Engineer: The target is a nucleotidyltransferase-like protein from Nocardiaceae: MIPAFDDATGYIPPGRYSCTLQEVQDRLVLADEFTTSYTRNPLFAGLLTYVAHWQDTSDKLQSPSPLLRSFWIAGSFASSKVDPGDIDITPVIDGKLADEAHGKPGSKMIRKLTQHRDGIKQRYGLEVFPLRWYPVVQPHRADASLDGDQQAYLSDRGRLDDWWERCRIDGSDLPSIEGCDSRRGYLEVRL

The starting nanobody is: EVQLVESGGGLVQPGGSLTLSCAASGFTVSDYVMAWYRQAPGKKRELVAYIIGKPMRLYMDSVKGRFTISRDNAKNSVYLQMNSLRAEDTAVYYCAKVNVLGHEGSGDNAFYWGQGTLVTVSS

A model of the two together, with the target as the first chain:
């Protein structure tokens, strides 16, 4: 469930909140407070197109399960801002399935959906920060035996979680220690 | 040239049914988000349903369980099956091809619209 926006900040509370695509549509697109938005409907259509292209890619590759496991929505789209300019998204991709797809017919689309940021923004209205998921049995243990993919996954997950809970201080673009505090939440969309 | 031609509107009693059709030309409907919107007198145009992909379908809450969006790729057409119609469903219904926002931003002009078909639900 998507929590209410704080009246003073316009943000949802710090944390990661699980929801569905239908809940995103109902709360962030169709809600009464967004009836005047000229960007939220086209942006949501771009998001749907992006998800559909992941589904098509998984099917073309004959993947045993979906390549796109879930995705996170952050930034001003997950706020009370009436006209966000894009959707900040972290697609959570099955890293092993993506690796196994390398070189197969249709595998180029994985790159087009994760790495070509200007093209993705132009085509879908999304700002993409991908997360390749690799299973780690005991993630709480500080253990140097993790392989490079597992280490990258845990590191990237932590970086993106921390980043998505931040907002800019006093309109400044410069990073600061004051800007490190968690000040807003973001969404995890289950598929 | 992109064209969308809606048909199937008319006068129907409450509880009745209608099927709206949208014939598309100049593009392939299965490659894009296609939508039905509606505009009641004195109100802003509002989304009814989306269809994309294999398909994925999303609906506004007030029409869930009553309306079904569908697509026939061989006819390059999109449909809206409307059941259990209510007076509040009275509106001009528009088929739309949704253009996706990019770097330059967007608004309602990001859509290609048909001319609309009137649905009147009256006892």

How does it sit?

Analyst: All structures and outcomes here are computed predictions, not measurements. Numbering is sequential along each chain, not an antibody scheme.

The binder's CDR2 lies against target helices, with Tyr50 and Leu58 on the target's Phe44 and Leu48, and Lys54 salt-bridged to target Asp59. In CDR3, Leu101, Ala110 and Phe111 gather around target Pro42. Framework Leu47 rests on target Leu30.

Engineer: Does combining Ile52 to Val, Leu101 to Gly and Phe111 to Tyr favour or disfavour binding?

Analyst: Ile52 touches target Leu48 and Ala52, and Phe111 target Pro42. Leu101 contacts the target's Thr39, Pro42 and Leu43, with a backbone hydrogen bond to its Gly125. The combination is predicted to do neither, so the start remains the baseline. Val52 keeps both partners, while Gly101 and Tyr111 only graze the target. Individual effects could be masking one another.

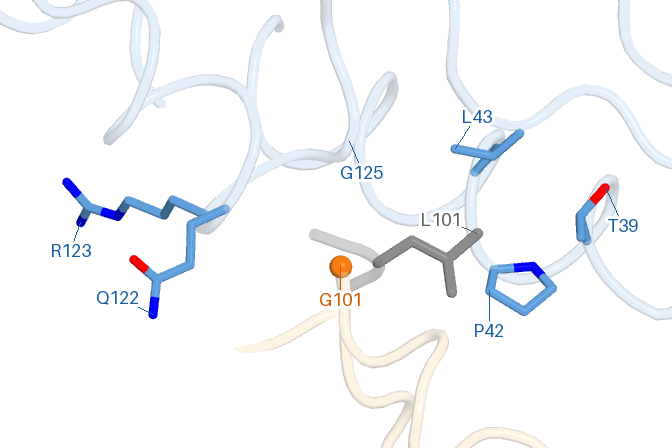
Leu101 to Gly, with the old side chain gray, the new residue orange and target residues, including Thr39, Pro42 and Leu43, blue. Each close-up shows one of several predicted models, with close polar atoms joined by dashes; the text goes by what most predictions agree on, which may be fewer bonds.

Engineer: How does Leu58 to Ser affect affinity?

Analyst: Leu58 sits against target Gln22, Gln25, Phe44 and Leu48. Predicted affinity decreases. The mutant cannot be placed reliably, but a small polar serine probably covers that hydrophobic patch poorly.

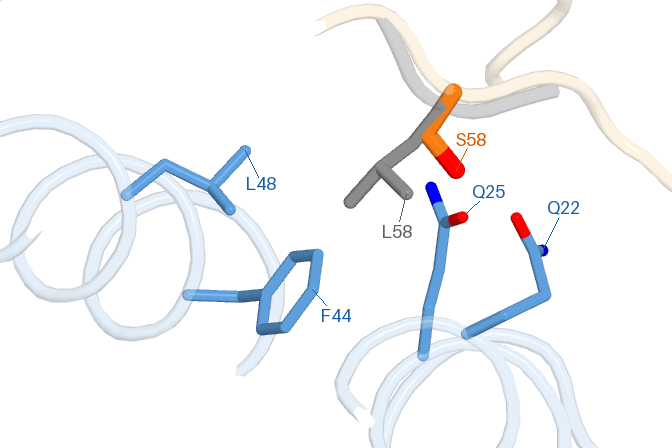
Leu58 to Ser, laid onto the baseline pose, with target Gln22, Gln25, Phe44 and Leu48.

Engineer: Tell me plainly whether Val33 to Leu helps or harms.

Analyst: Val33, in CDR1, touches target Ala45. Neither, really, in the prediction, so valine stays. Leucine also reaches target Leu48, without evident benefit.

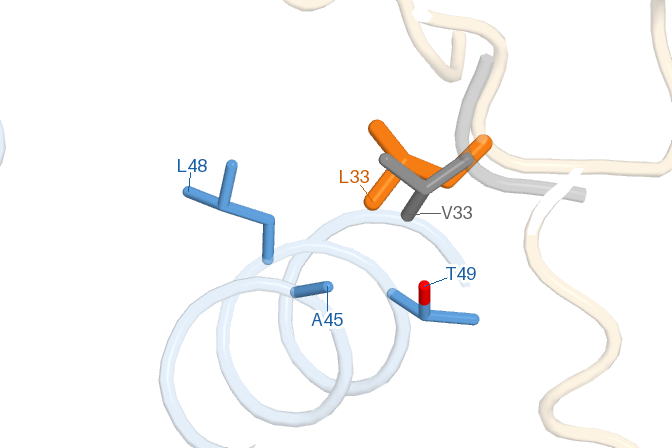
Val33 to Leu beside target Ala45, Leu48 and Thr49.

Engineer: Would Met56 to Ile be preferred over the baseline?

Analyst: Met56, in CDR2, lies on target Leu21 and Val51. Yes, the mutant is predicted to bind far better and becomes the baseline. Ile56 contacts target Val51 and Gln55, and the binder's Tyr59 gains a backbone hydrogen bond to target Gln25. The stiffer, beta-branched side chain may steady this stretch of backbone.

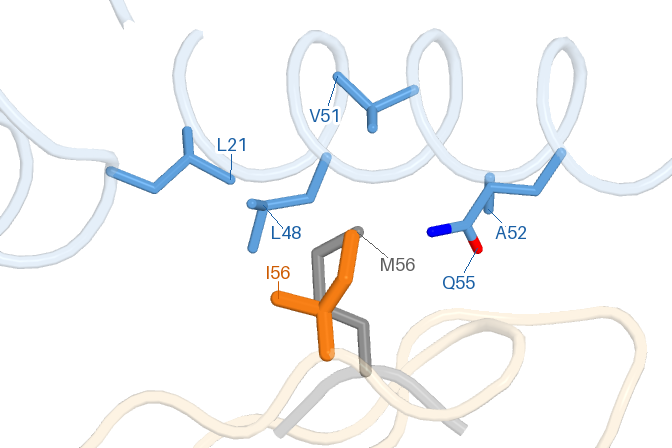
Met56 to Ile among target Leu21, Val51 and Gln55.

Engineer: Can I order His103 to Ser without worrying about losing binding?

Analyst: His103, in CDR3, has no consistent target contact in this baseline. Yes, predicted binding holds steady, though the baseline keeps histidine. Serine only brushes target Gln122, so little seems to depend on this side chain here.

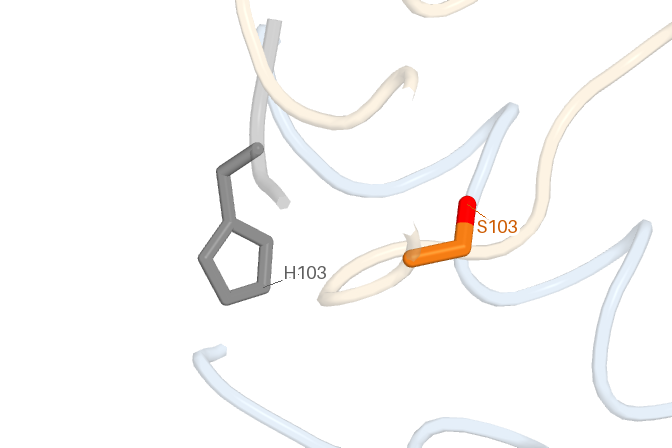
His103 to Ser, with the old binder laid onto the new pose and no target residue close enough to draw.

Engineer: Comment on whether Ile56 to Leu favours binding.

Analyst: Ile56 rests on target Val51 and Gln55. The mutation strongly disfavours predicted binding. Leucine meets target Asp56 instead, and the bond from binder Tyr59 to target Gln25 disappears. Since these side chains are isomers, the position of the branch probably matters more than hydrophobicity.

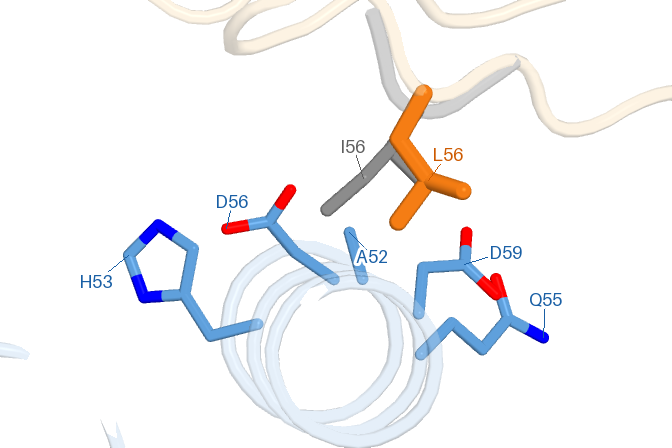
Ile56 to Leu, with the old binder laid onto the new pose, near target Gln55 and Asp56.

Engineer: Evaluate the effect of Tyr59 to Phe on affinity.

Analyst: Tyr59, in CDR2, bonds through its backbone to target Gln22 and Gln25. Modelled affinity falls sharply. The pose shifts and Phe59 merely skims target Gln22. The binder's Leu47, Tyr50 and Lys54 lose their respective links to target Leu30, Asn41 and Asp59. Backbone bonds don't explain why removing a hydroxyl costs so much; it might support the nanobody's own structure.

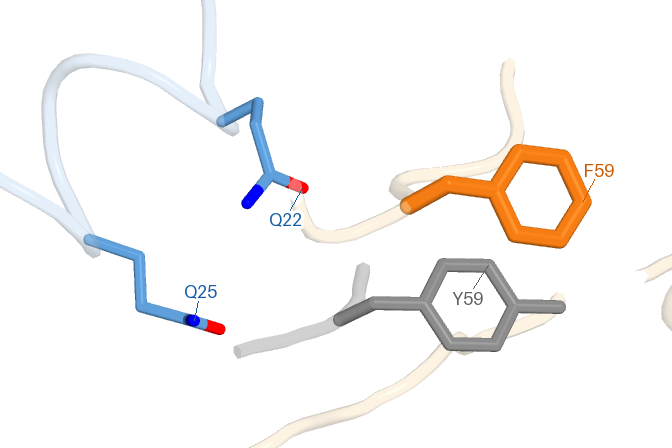
Tyr59 to Phe beside target Gln22 and Gln25.

Engineer: Does Val100 to Leu help or harm?

Analyst: Val100, in CDR3, sits against target Gly46. It harms predicted binding, so valine stays. Leucine contacts target Thr49 and His53 instead. A compact side chain may fit better over the shallow surface that glycine leaves on a helix.

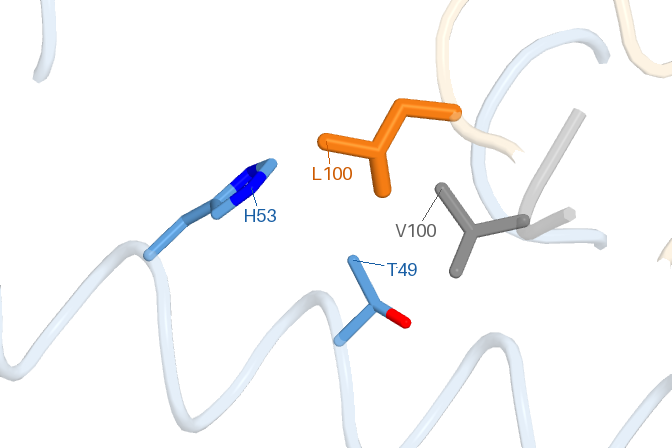
Val100 to Leu, with the old binder laid onto the new pose, near target Thr49 and His53.

Engineer: Would Leu101 to Gly alone be preferred over the baseline?

Analyst: Leu101 now only grazes target Gln122. Yes, computed binding is far better, and this becomes the baseline. Gly101 forms a backbone-to-backbone hydrogen bond with target Arg123. Binder Val100 moves from target Gly46 to Arg123, binder His103 reaches target Pro42, and Ile52 replaces Ile56 against target Val51. Glycine's flexibility probably lets the loop settle closer. Its earlier, neutral showing came with Met56 and two accompanying mutations, so context appears to matter.

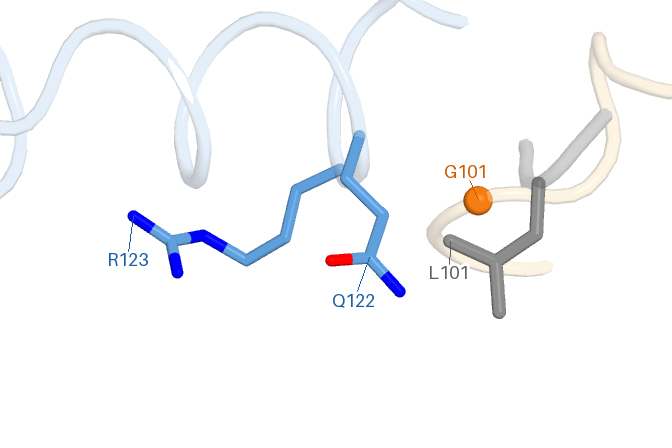
Leu101 to Gly beside target Gln122 and Arg123.

Engineer: Can I order Leu58 to Tyr and expect to keep binding?

Analyst: Leu58 nestles among target Leu21, Gln22, Phe44 and Leu48. No, binding is predicted to drop steeply. No reliable pose emerges. With serine also losing, I infer that this site suits a medium-sized hydrophobic side chain.

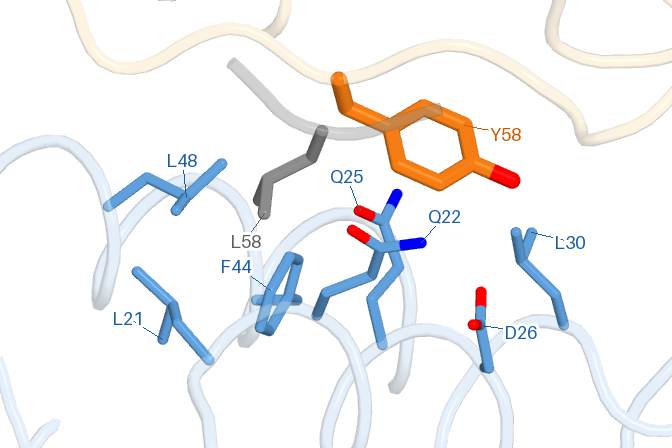
Leu58 to Tyr among target Leu21, Gln22, Phe44 and Leu48.

Engineer: Do Tyr50 to Phe, Ile56 to Tyr and Glu104 to Gln together favour or disfavour binding?

Analyst: Tyr50 hydrogen-bonds to the target's Asn41 and covers its Phe44 and Leu48. Ile56 touches target Leu21, and Glu104, in CDR3, skims target Gln122. The set strongly disfavours modelled binding. In a shifted pose, Phe50 lies on target Leu48 and Ala52 without that bond, Tyr56 meets target Gln55, and Gln104 stays peripheral. Framework Lys44 gains contacts with target Leu30 and Asp32, apparently too little compensation. Position 56 is a plausible culprit, but no mutation is isolated.

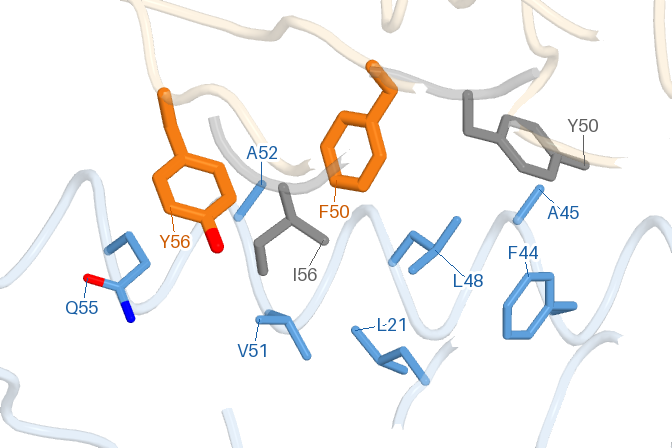
Tyr50 to Phe and Ile56 to Tyr, with target Phe44, Leu48, Ala52 and Gln55.

Engineer: What does Ala110 to Tyr do to affinity?

Analyst: Ala110, in CDR3, rests on target Pro42. Predicted affinity decreases greatly. Tyrosine still touches that proline, but the binder adopts a different pose, suggesting the original has no room for the ring.

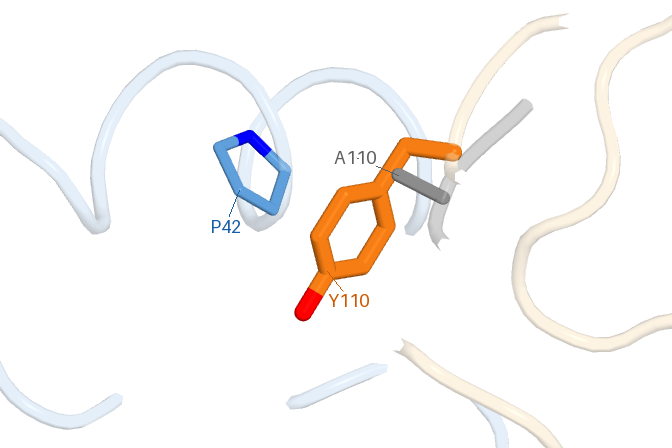
Ala110 to Tyr beside target Pro42.

Engineer: Plainly, do Val29 to Ile, Glu104 to Arg and Asp108 to Glu together help or harm?

Analyst: Val29 in CDR1 and Asp108 in CDR3 lack stable target contacts, while Glu104 brushes target Gln122. They harm predicted binding badly. Arg104 settles against that glutamine, and the other two remain uninvolved. Binder Tyr37 and Tyr50 lose hydrogen bonds to target Asn41, and Ile52 leaves target Val51. The mutated residues' own contacts don't explain this.

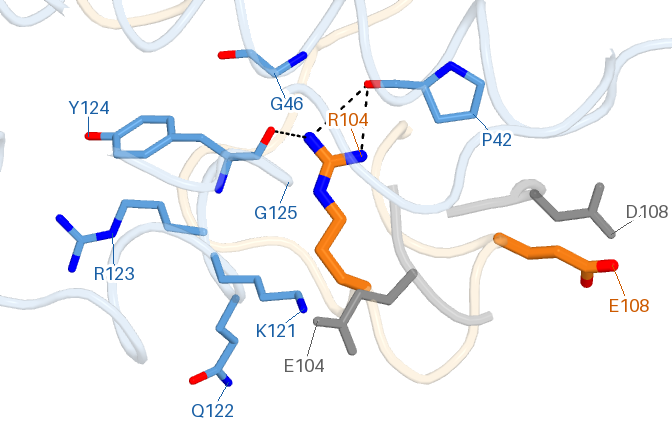
Glu104 to Arg and Asp108 to Glu, with target residues including Lys121, Gln122 and Arg123.

Engineer: Would Ala110 to Ile be preferred for engaging the target?

Analyst: Ala110 still sits on target Pro42. No, the baseline is predicted to bind far better. Isoleucine keeps the contact, but binder His103 loses target Pro42 and Leu43, and Ile52 slides from target Val51 to Ala52. As with tyrosine, extra bulk probably crowds this corner.

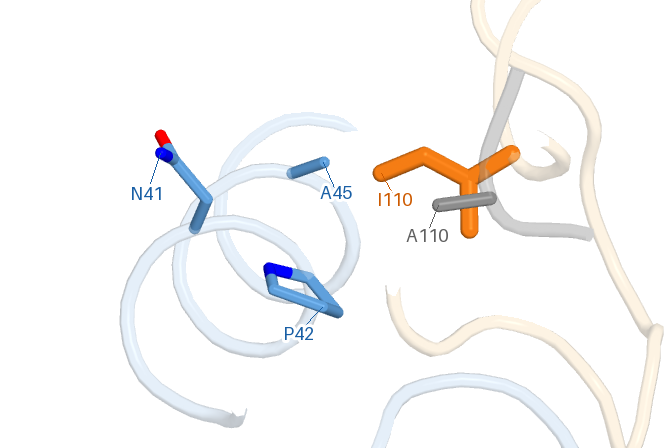
Ala110 to Ile near target Asn41, Pro42 and Ala45.

Engineer: Can I order Pro55 to Arg, Asn99 to Pro and Phe111 to Tyr together without losing binding?

Analyst: Pro55 in CDR2 and Asn99 in CDR3 make no lasting contact, and Phe111 grazes target Asn41 and Ala45. Yes, binding is expected to improve, and all three enter the baseline. Arg55 lies against the target's Gln55 and salt-bridges its Asp59, Tyr111 hydrogen-bonds to target Asn41, and Pro99 lightly touches target Pro42 and Ala45. The pose shifts, bringing Ile56 onto target Leu48. The added charge pairing and hydroxyl bond may both contribute, but the credit can't be divided.

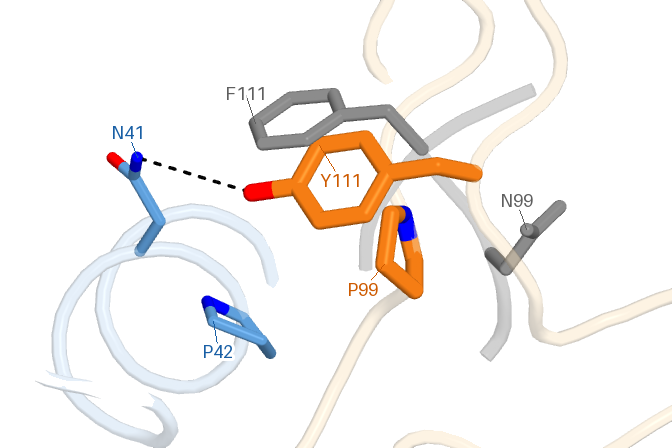
Phe111 to Tyr and Asn99 to Pro, with the old binder laid onto the new pose, near target Asn41 and Pro42.

Engineer: Does Tyr50 to Thr favour or disfavour binding?

Analyst: Tyr50 covers the target's Gln25, Phe44 and Leu48 and bonds to its Asn41. It does neither in the prediction, and tyrosine stays. Threonine scarcely reaches target Gln25 and Leu48, and binder Tyr59 loses its bond to that glutamine. The contacts don't explain this tolerance; a well-connected residue need not be essential.

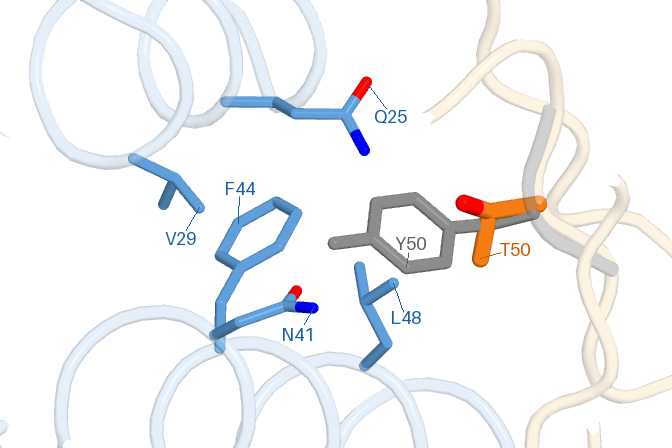
Tyr50 to Thr among target Gln25, Asn41, Phe44 and Leu48.

Engineer: Evaluate the combined effect of Ile52 to Val, Pro99 to Trp and Gly101 to Tyr.

Analyst: Ile52 touches target Leu48 and Ala52, Pro99 skims target Pro42 and Ala45, and Gly101 now bonds to the backbone of target Pro42. Computed affinity decreases, so the baseline stands. Val52 loses target Ala52, and Trp99 rests on target Pro42. Tyr101 keeps the backbone bond, adds another to target Gly125, and contacts target Pro42 and Leu43. The bulky rings may strain the loop despite their added contacts, though the cause isn't isolated.

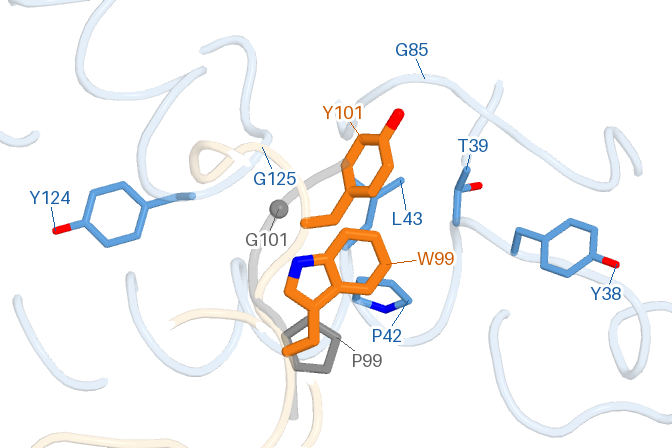
Gly101 to Tyr and Pro99 to Trp, with target residues including Pro42, Leu43 and Gly125.

Engineer: Which design comes out best overall?

Analyst: The one carrying Pro55 to Arg, Met56 to Ile, Asn99 to Pro, Leu101 to Gly and Phe111 to Tyr. It is predicted to bind far better than the start, with a confidently modelled interface: EVQLVESGGGLVQPGGSLTLSCAASGFTVSDYVMAWYRQAPGKKRELVAYIIGKRIRLYMDSVKGRFTISRDNAKNSVYLQMNSLRAEDTAVYYCAKVPVGGHEGSGDNAYYWGQGTLVTVSS

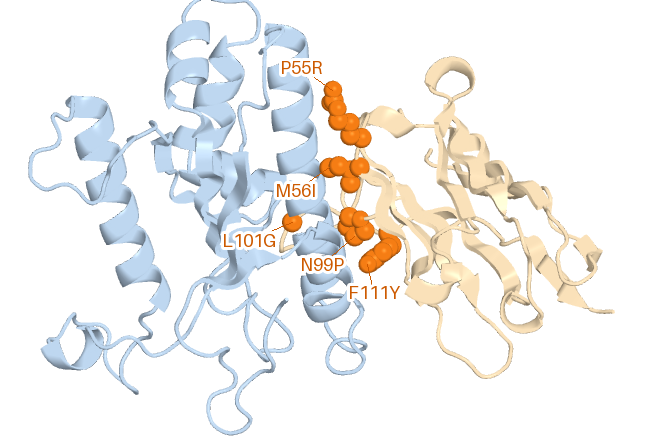
The whole final complex, with the target pale blue, the binder pale orange and side chains that differ from the start as orange spheres.

Engineer: What does this target want from a binder?

Analyst: The predictions favour a closely fitted hydrophobic CDR2 over the target's Leu21, Phe44, Leu48 and Val51. That means isoleucine at binder position 56 rather than methionine or leucine, and leucine at 58 rather than serine or tyrosine. They also favour tyrosine over phenylalanine at 59, whose backbone bonds to target Gln22 and Gln25.

In CDR3, near target Pro42 and Gly46, they favour compact residues: Val100, Gly101 and Ala110. The binder's Arg55, Pro99 and Tyr111 are supported as a set, offering a positive charge to target Asp59 and a hydroxyl to target Asn41.

Binder positions 33, 50 and 103 each tolerate the single substitution tried. The changes to avoid, by these predictions, are added bulk at 100 or 110 and assuming that a similar-looking residue will do at 56 or 59.